Client: A lone tryptophan stands out in the binding site of my target, a bacterial protein with a succinylglutamate desuccinylase/aspartoacylase catalytic domain.

The target sequence: MIKSVFSIDLPVLESMHIWKNRLEPLNKTGNEKRICIVSGIHGDELEGQYICYEIIRRIQTNLHLLHGIIDIYPCLNPLGIESLTRGIPAFDLDLNRCFPGNKNGDMAENAAQAIVEDILGAELCVDLHSSNIFLREIPQVRMIEENAKMLLPYAKLLNLDFVWVHPSATVQNATLTHALNSSGVPTIAVEMGTGMRITNQFGDQITEGIFCLLKELGMWDGEVITPKTPIISSEGQSEVTMVHANASGIFLPAVEHWMGIKEGEVIGDIVNSLTGEINQHILAPCGGMVFTLREYPVVNEGSLIVRILGGDFS

My 69-residue starting minibinder: GFDEEKFREQFRKVVRYFARLGFAVEDFRLVRNGDGTFEPEFEVENRAKDDKLDEELILEIHLLAKQYQ

The predicted pose of the binder on its target:
Amino acid sequence: MIKSVFSIDLPVLESMHIWKNRLEPLNKTGNEKRICIVSGIHGDELEGQYICYEIIRRIQTNLHLLHGIIDIYPCLNPLGIESLTRGIPAFDLDLNRCFPGNKNGDMAENAAQAIVEDILGAELCVDLHSSNIFLREIPQVRMIEENAKMLLPYAKLLNLDFVWVHPSATVQNATLTHALNSSGVPTIAVEMGTGMRITNQFGDQITEGIFCLLKELGMWDGEVITPKTPIISSEGQSEVTMVHANASGIFLPAVEHWMGIKEGEVIGDIVNSLTGEINQHILAPCGGMVFTLREYPVVNEGSLIVRILGGDFS
Amino acid sequence: GFDEEKFREQFRKVVRYFARLGFAVEDFRLVRNGDGTFEPEFEVENRAKDDKLDEELILEIHLLAKQYQ
């Protein structure tokens, strides 16, 4: 059932809505677990649009296999999706800096408060993101150390390539994910692909992971895959090494995303389009897996080129 | 030990790059922990419309400090 979570009247007899689709089992017992799947908080992050479509389609065509309540919010920022902007275009605001919201605040703060209230009481929330337009990321989850005990059991079911556990000093406190984790709703922020893109392969991978999670929670009786075992940054001696541009120009990669690489192998070149010269020849400083790769080819000194997850993957 | 010279060289390049994108780093300092490691402390002023890049800047500075331990 499609329901309005938040609405506001616009000046010329139009309304802006944040919609959810609530998927319910045919035979409710009254003890159903509820999970929330959210997407589109940034209008330029589109992978979740595909994932939400696939989840809704598969469940609606097999509704007899559903034994829990699933609230799906494909687009938390509808004006941002319409204009392909990260923030809310009319107000130059990032909705993901307005949480937990304020019903006495501006439109963005009102929306943030309505979103949090609608999600409260859920067993779990999955917050679907893409990367920005500059970087390509493998399907991953990032979490603070303080939440790792609570979140790792769920993250291991999501068919991820990587779980990145990091210190709390690296996070913003006004995000949806932080607000929900602080309010007793375990919330997993999934990041994958590149902004302004849909990478179908990554969307398929996370869709399968969500069905694995539903089955483990007793909410889905359909067949699921065996999820990948993710690399977990806190379980071992794998170190993240960054390689930055030390010249300006056009980056031409010689590696692929999620590729094993050895120390001294060629990552790529930064070239000068005017002179035909190589401004920087980039070599791997260590062996490992390339899990972040520069997508946007215009670089300056200090632009990130790759992140390498250290280890022997040969 | 902490390679402060390499850290500061790369830190300046990263900060300059993000400054072109509208993000300023303020009140930066290196704080020595009880185990002898160094951690960055700083604030980010966001003049850009894309607040997700402020999180990338914060993450990169912390990872740089870790990378040069």

Consultant: That is target Trp164, which meets the binder's second helix, while the first helix lies along target residues 300 to 303. All structures and binding effects here are computed estimates, untested by experiment. Each variant is compared with the baseline, the best design so far.

Client: True or false: K66Y changes predicted binding very little.

Consultant: False; it deteriorates. Binder Lys66, on the second helix, only grazes target Glu239, whereas tyrosine rests against Pro167. Losing a positive charge near that glutamate may outweigh the new packing.

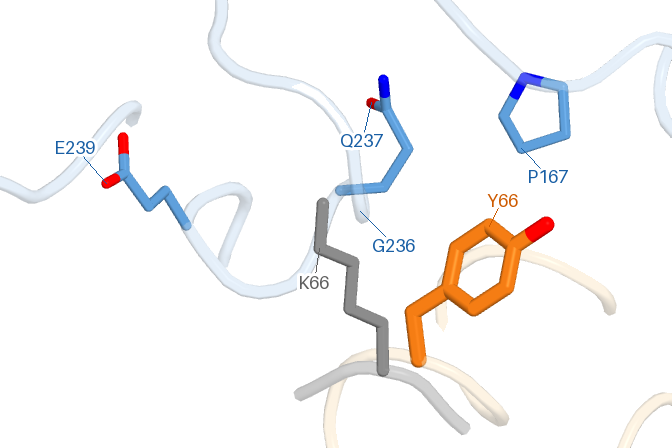
K66Y is shown with the old side chain gray, the new one orange, and target residues including Pro167 and Glu239 blue. These views use one predicted model apiece and draw its polar contacts as dashes; the discussion ignores those that don't recur across predictions.

Client: Is Y17H expected to enhance or reduce affinity?

Consultant: It is expected to reduce it. Binder Tyr17, on the first helix, hydrogen-bonds to target Arg294 and lies against Asn300, Gly302 and Ser303. Histidine bonds to Ser303 but loses Arg294 and Asn300, apparently a poor trade.

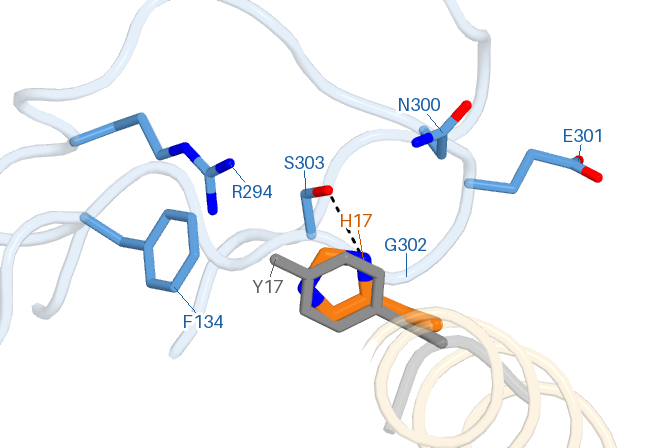
Y17H is shown with target Arg294, Asn300, Gly302 and Ser303.

Client: Is the predicted effect of K49N with L63M on affinity positive, negative or null?

Consultant: Positive, so this becomes the baseline. In a binder loop, Lys49 merely touches target Asp92, while asparagine hydrogen-bonds to its backbone and to Arg97. On the second helix, flexible Met63 keeps leucine's contacts with target Trp164 and Met242 and adds Pro167. Either replacement could be responsible.

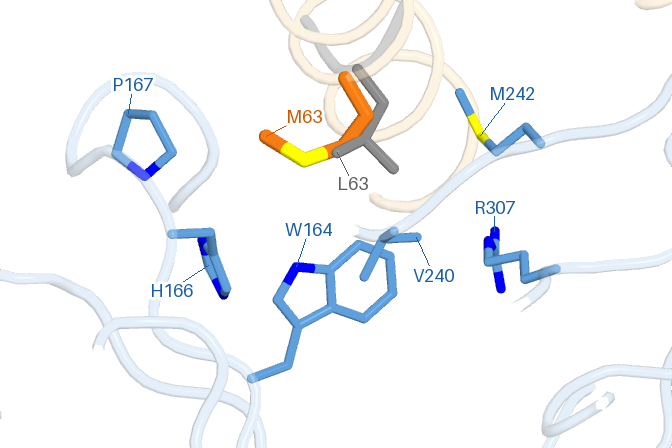
L63M is shown with target Trp164, Pro167 and Met242.

Client: Assume Q10T and V14Q are introduced. Is binding predicted to drop?

Consultant: Yes, sharply. Both first-helix positions lean on target His244. Threonine keeps that contact, while glutamine exchanges valine's nonpolar packing for a hydrogen bond. Burying a polar group may be costly, though neither replacement is isolated.

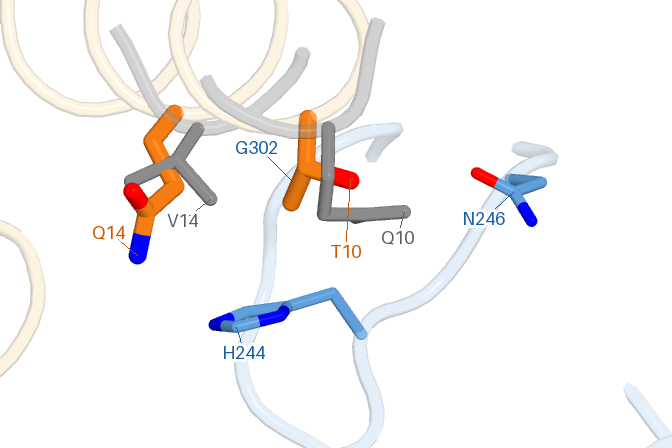
Q10T and V14Q are shown with target His244, Asn246 and Gly302.

Client: Does the variant with Q10H and Y17K lose modeled affinity?

Consultant: Yes, a great deal. Binder His10 scarcely reaches target His244, where glutamine packs. Binder Lys17 swaps tyrosine's hydrogen bond to target Arg294 for a positive charge beside that arginine, so repulsion plausibly contributes.

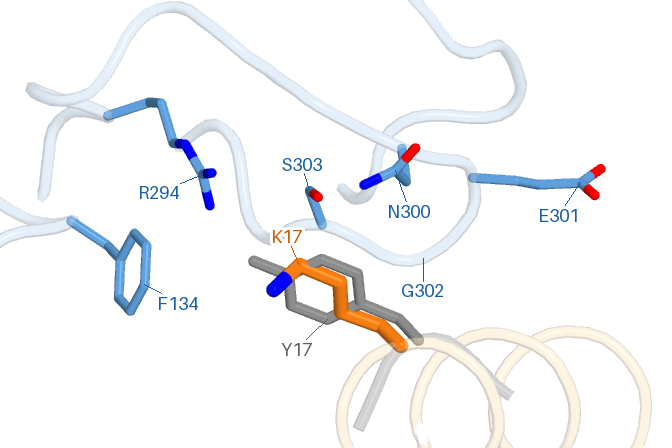
Y17K is shown with target Arg294, Gly302 and Ser303.

Client: True or false: Y17E, F38Y and D54E together change predicted binding very little.

Consultant: False; it improves, and all three join the baseline. Binder Glu17 gives up the bond to target Arg294 but hydrogen-bonds to Asn300 and Ser303. On the second helix, Glu54 keeps aspartate's bond to target Gln172 and adds a salt bridge to Arg97, perhaps through longer reach. Binder position 38, on a strand, makes no lasting contact either way. The credit cannot be divided.

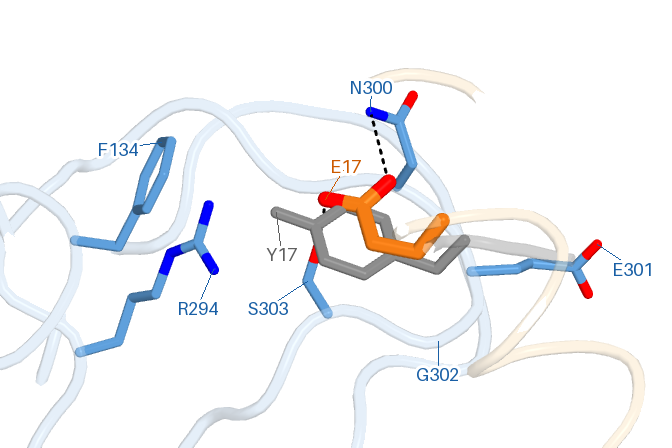
Y17E is shown with target Arg294, Asn300 and Ser303.

Client: Are E56W, L59A and K66Y together expected to enhance or reduce affinity?

Consultant: They are expected to reduce it greatly. On the second helix, Trp56 trades glutamate's salt bridges with target Arg142 and Arg307 for packing around Phe134 and Leu135. Little Ala59 loses leucine's hold on target Trp164 and His166, and binder position 66 stays disengaged. Lost charge pairing and lost packing may both matter.

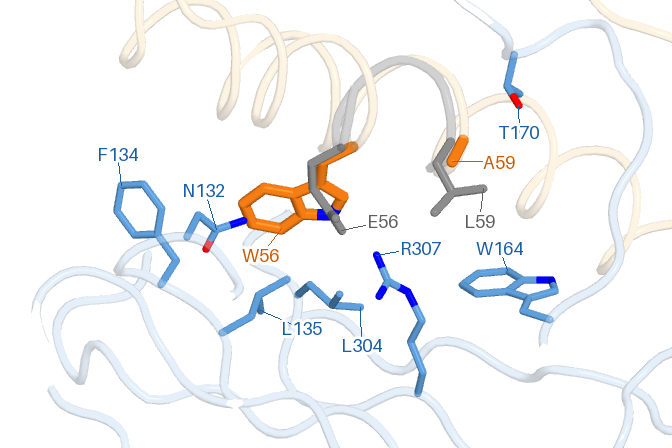
E56W and L59A are shown with target Phe134, Trp164 and Arg307.

Client: Is the computed effect of L59Y with E60M on affinity positive, negative or null?

Consultant: Strongly negative. Binder Tyr59 hydrogen-bonds to target His166 but leaves Trp164. Its neighbor Met60 still touches target Met242 and Leu304, without glutamate's hydrogen bond to His244. Either loss could be costly.

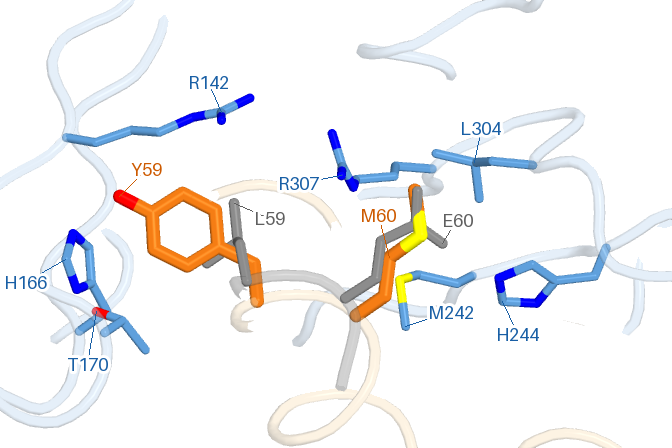
L59Y and E60M are shown with target His166, Met242 and His244.

Client: Assume E60Q is introduced. Is binding predicted to drop?

Consultant: No, it is predicted to rise, and Gln60 enters the baseline. Like glutamate, it touches target Met242 and Leu304 and bonds to His244, so its own contacts do not explain the gain. A neutral amide may be easier to bury there. Elsewhere, binder Asn49 gains contact with target Leu93 and a bond to the Asp94 backbone.

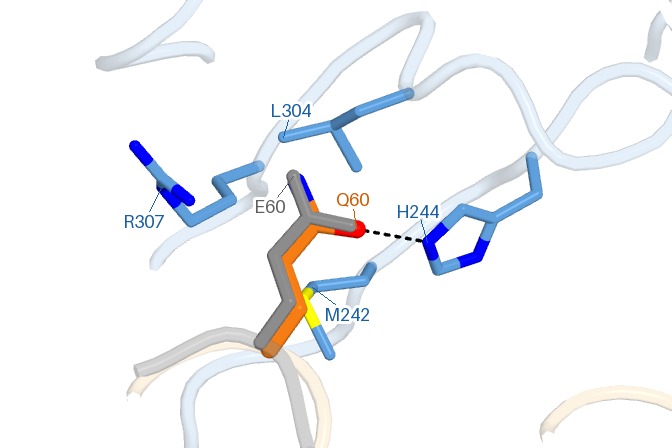
E60Q is shown with target Met242, His244 and Leu304.

Client: Does the Q10M variant lose predicted affinity?

Consultant: No, it is roughly preserved, and the baseline stands. Methionine settles against target His244, which glutamine now only brushes. Losses elsewhere, including binder Lys13's salt bridge to target Glu301, may offset that.

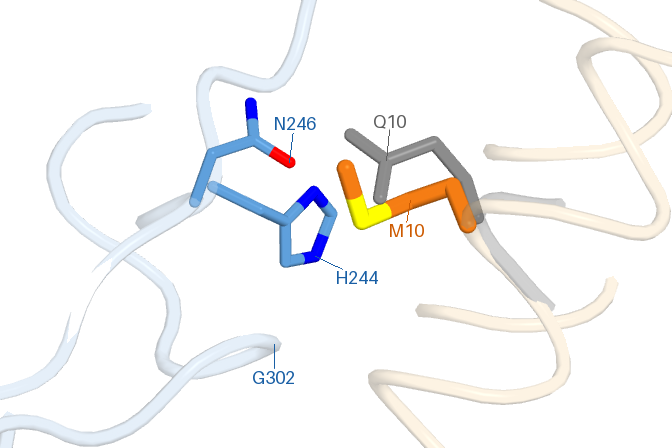
Q10M is shown with target His244, Asn246 and Gly302.

Client: True or false: D27N changes predicted binding very little.

Consultant: True, so the baseline stays. Neither aspartate nor asparagine at this binder loop position steadily engages the target.

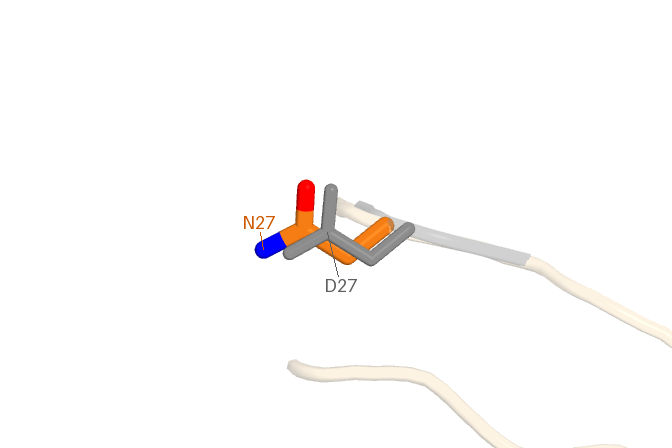
D27N is shown with no target residue near enough to draw.

Client: Are E9D and E41D together expected to enhance or reduce affinity?

Consultant: Neither is expected, and they are not kept. These binder positions, on the first helix and a strand, retain their charge and lack lasting target contacts before and after.

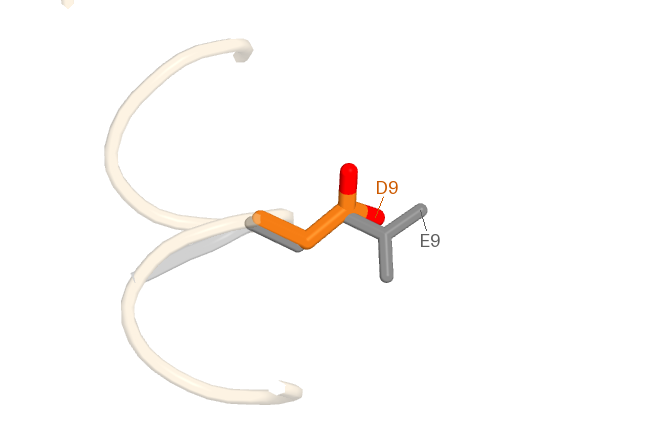
E9D is shown without any nearby target residue.

Client: Is the modeled effect of D50L, D51H and L59I on affinity positive, negative or null?

Consultant: Negative, by a wide margin. In the binder loop, Leu50 forfeits aspartate's salt bridge to target Arg86. At the start of the second helix, His51 loses aspartate's hydrogen bonds to target His42, Asp94 and Asn96. Binder Ile59 keeps target Trp164 but not Thr170. The dismantled polar network is a likely contributor.

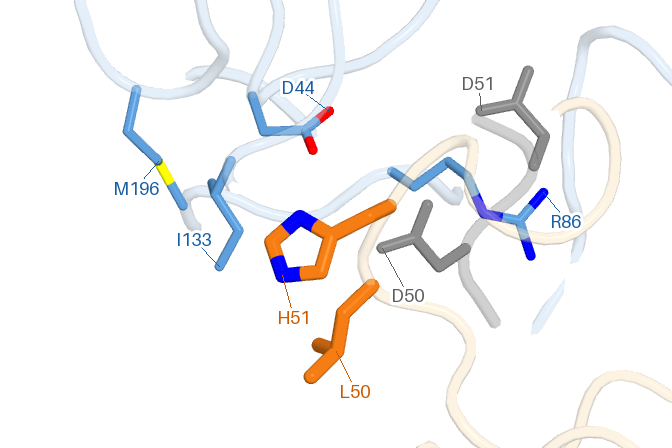
D50L and D51H are shown with target Asp44 and Arg86, the old binder overlaid on the new pose.

Client: Assume R16I and E17L are introduced. Is binding predicted to drop?

Consultant: Yes, it is. Binder Arg16 only skims target Glu301, and isoleucine has no steady partner. Binder Leu17 still lies against target Asn300 and Ser303, but its side chain cannot hydrogen-bond as glutamate does, which may explain the decline.

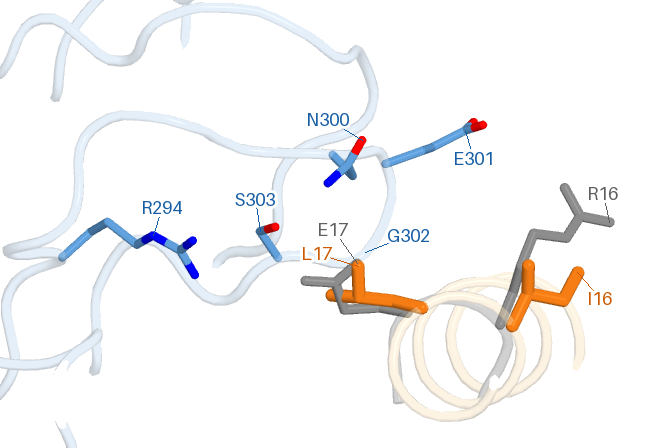
R16I and E17L are shown with target Asn300, Glu301 and Ser303.

Client: Does the variant with D50T and E56N lose computed affinity?

Consultant: Yes, heavily. Binder Thr50 touches target Arg86 without aspartate's salt bridge, and binder Asn56 turns the salt bridge with target Arg307 into a hydrogen bond. This suggests that charge matters at one or both positions.

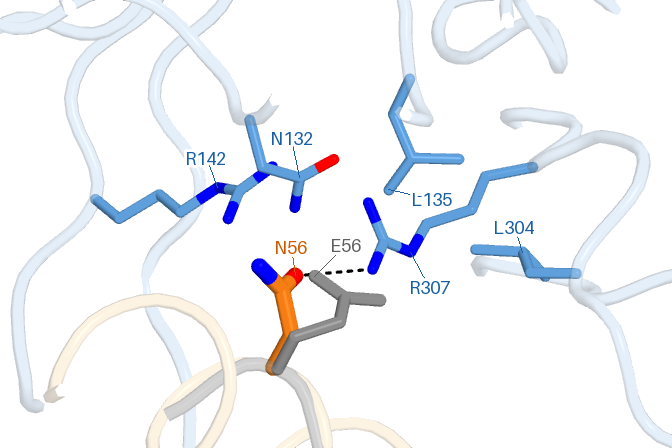
E56N is shown with target Leu135, Arg142 and Arg307.

Client: Which design is best overall?

Consultant: The one carrying Y17E, F38Y, K49N, D54E, E60Q and L63M. It is predicted to bind far better than the start, with a confidently modeled interface.

Its sequence: GFDEEKFREQFRKVVREFARLGFAVEDFRLVRNGDGTYEPEFEVENRANDDKLEEELILQIHMLAKQYQ

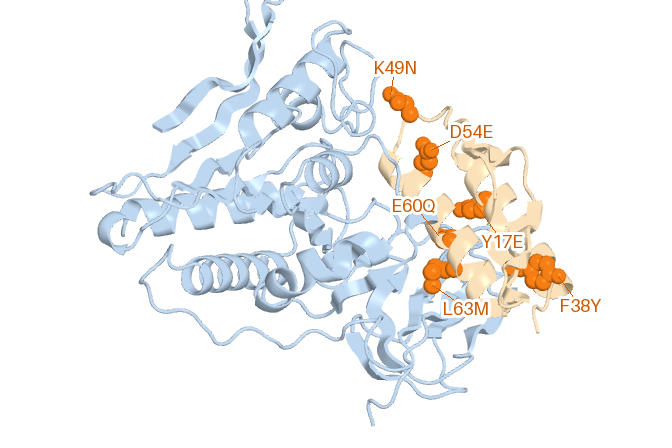
The whole complex is shown with the target pale blue, the binder pale orange and the replaced side chains as orange spheres.

Client: What does this target want from a binder?

Consultant: The predictions favor acidic binder residues at 50, 54 and 56, facing target Arg86, Arg97 and Arg307. Around them, binder Asn49 and Asp51 supply hydrogen bonds, and Lys52, never varied, pairs with target Glu45 and Glu191. Against target Trp164 they favor nonpolar Leu59 and Met63, with neutral Gln60 bonding to target His244. On the first helix they favor Val14 against that histidine and Glu17 bonding to target Asn300 and Ser303.

Many of these preferences are inferred from combined replacements. With that caution, the predictions argue against removing the binder's acids at 50, 51 and 56, putting alanine or tyrosine at 59, abandoning the hydrogen bond at 60, or making 17 positive or purely nonpolar.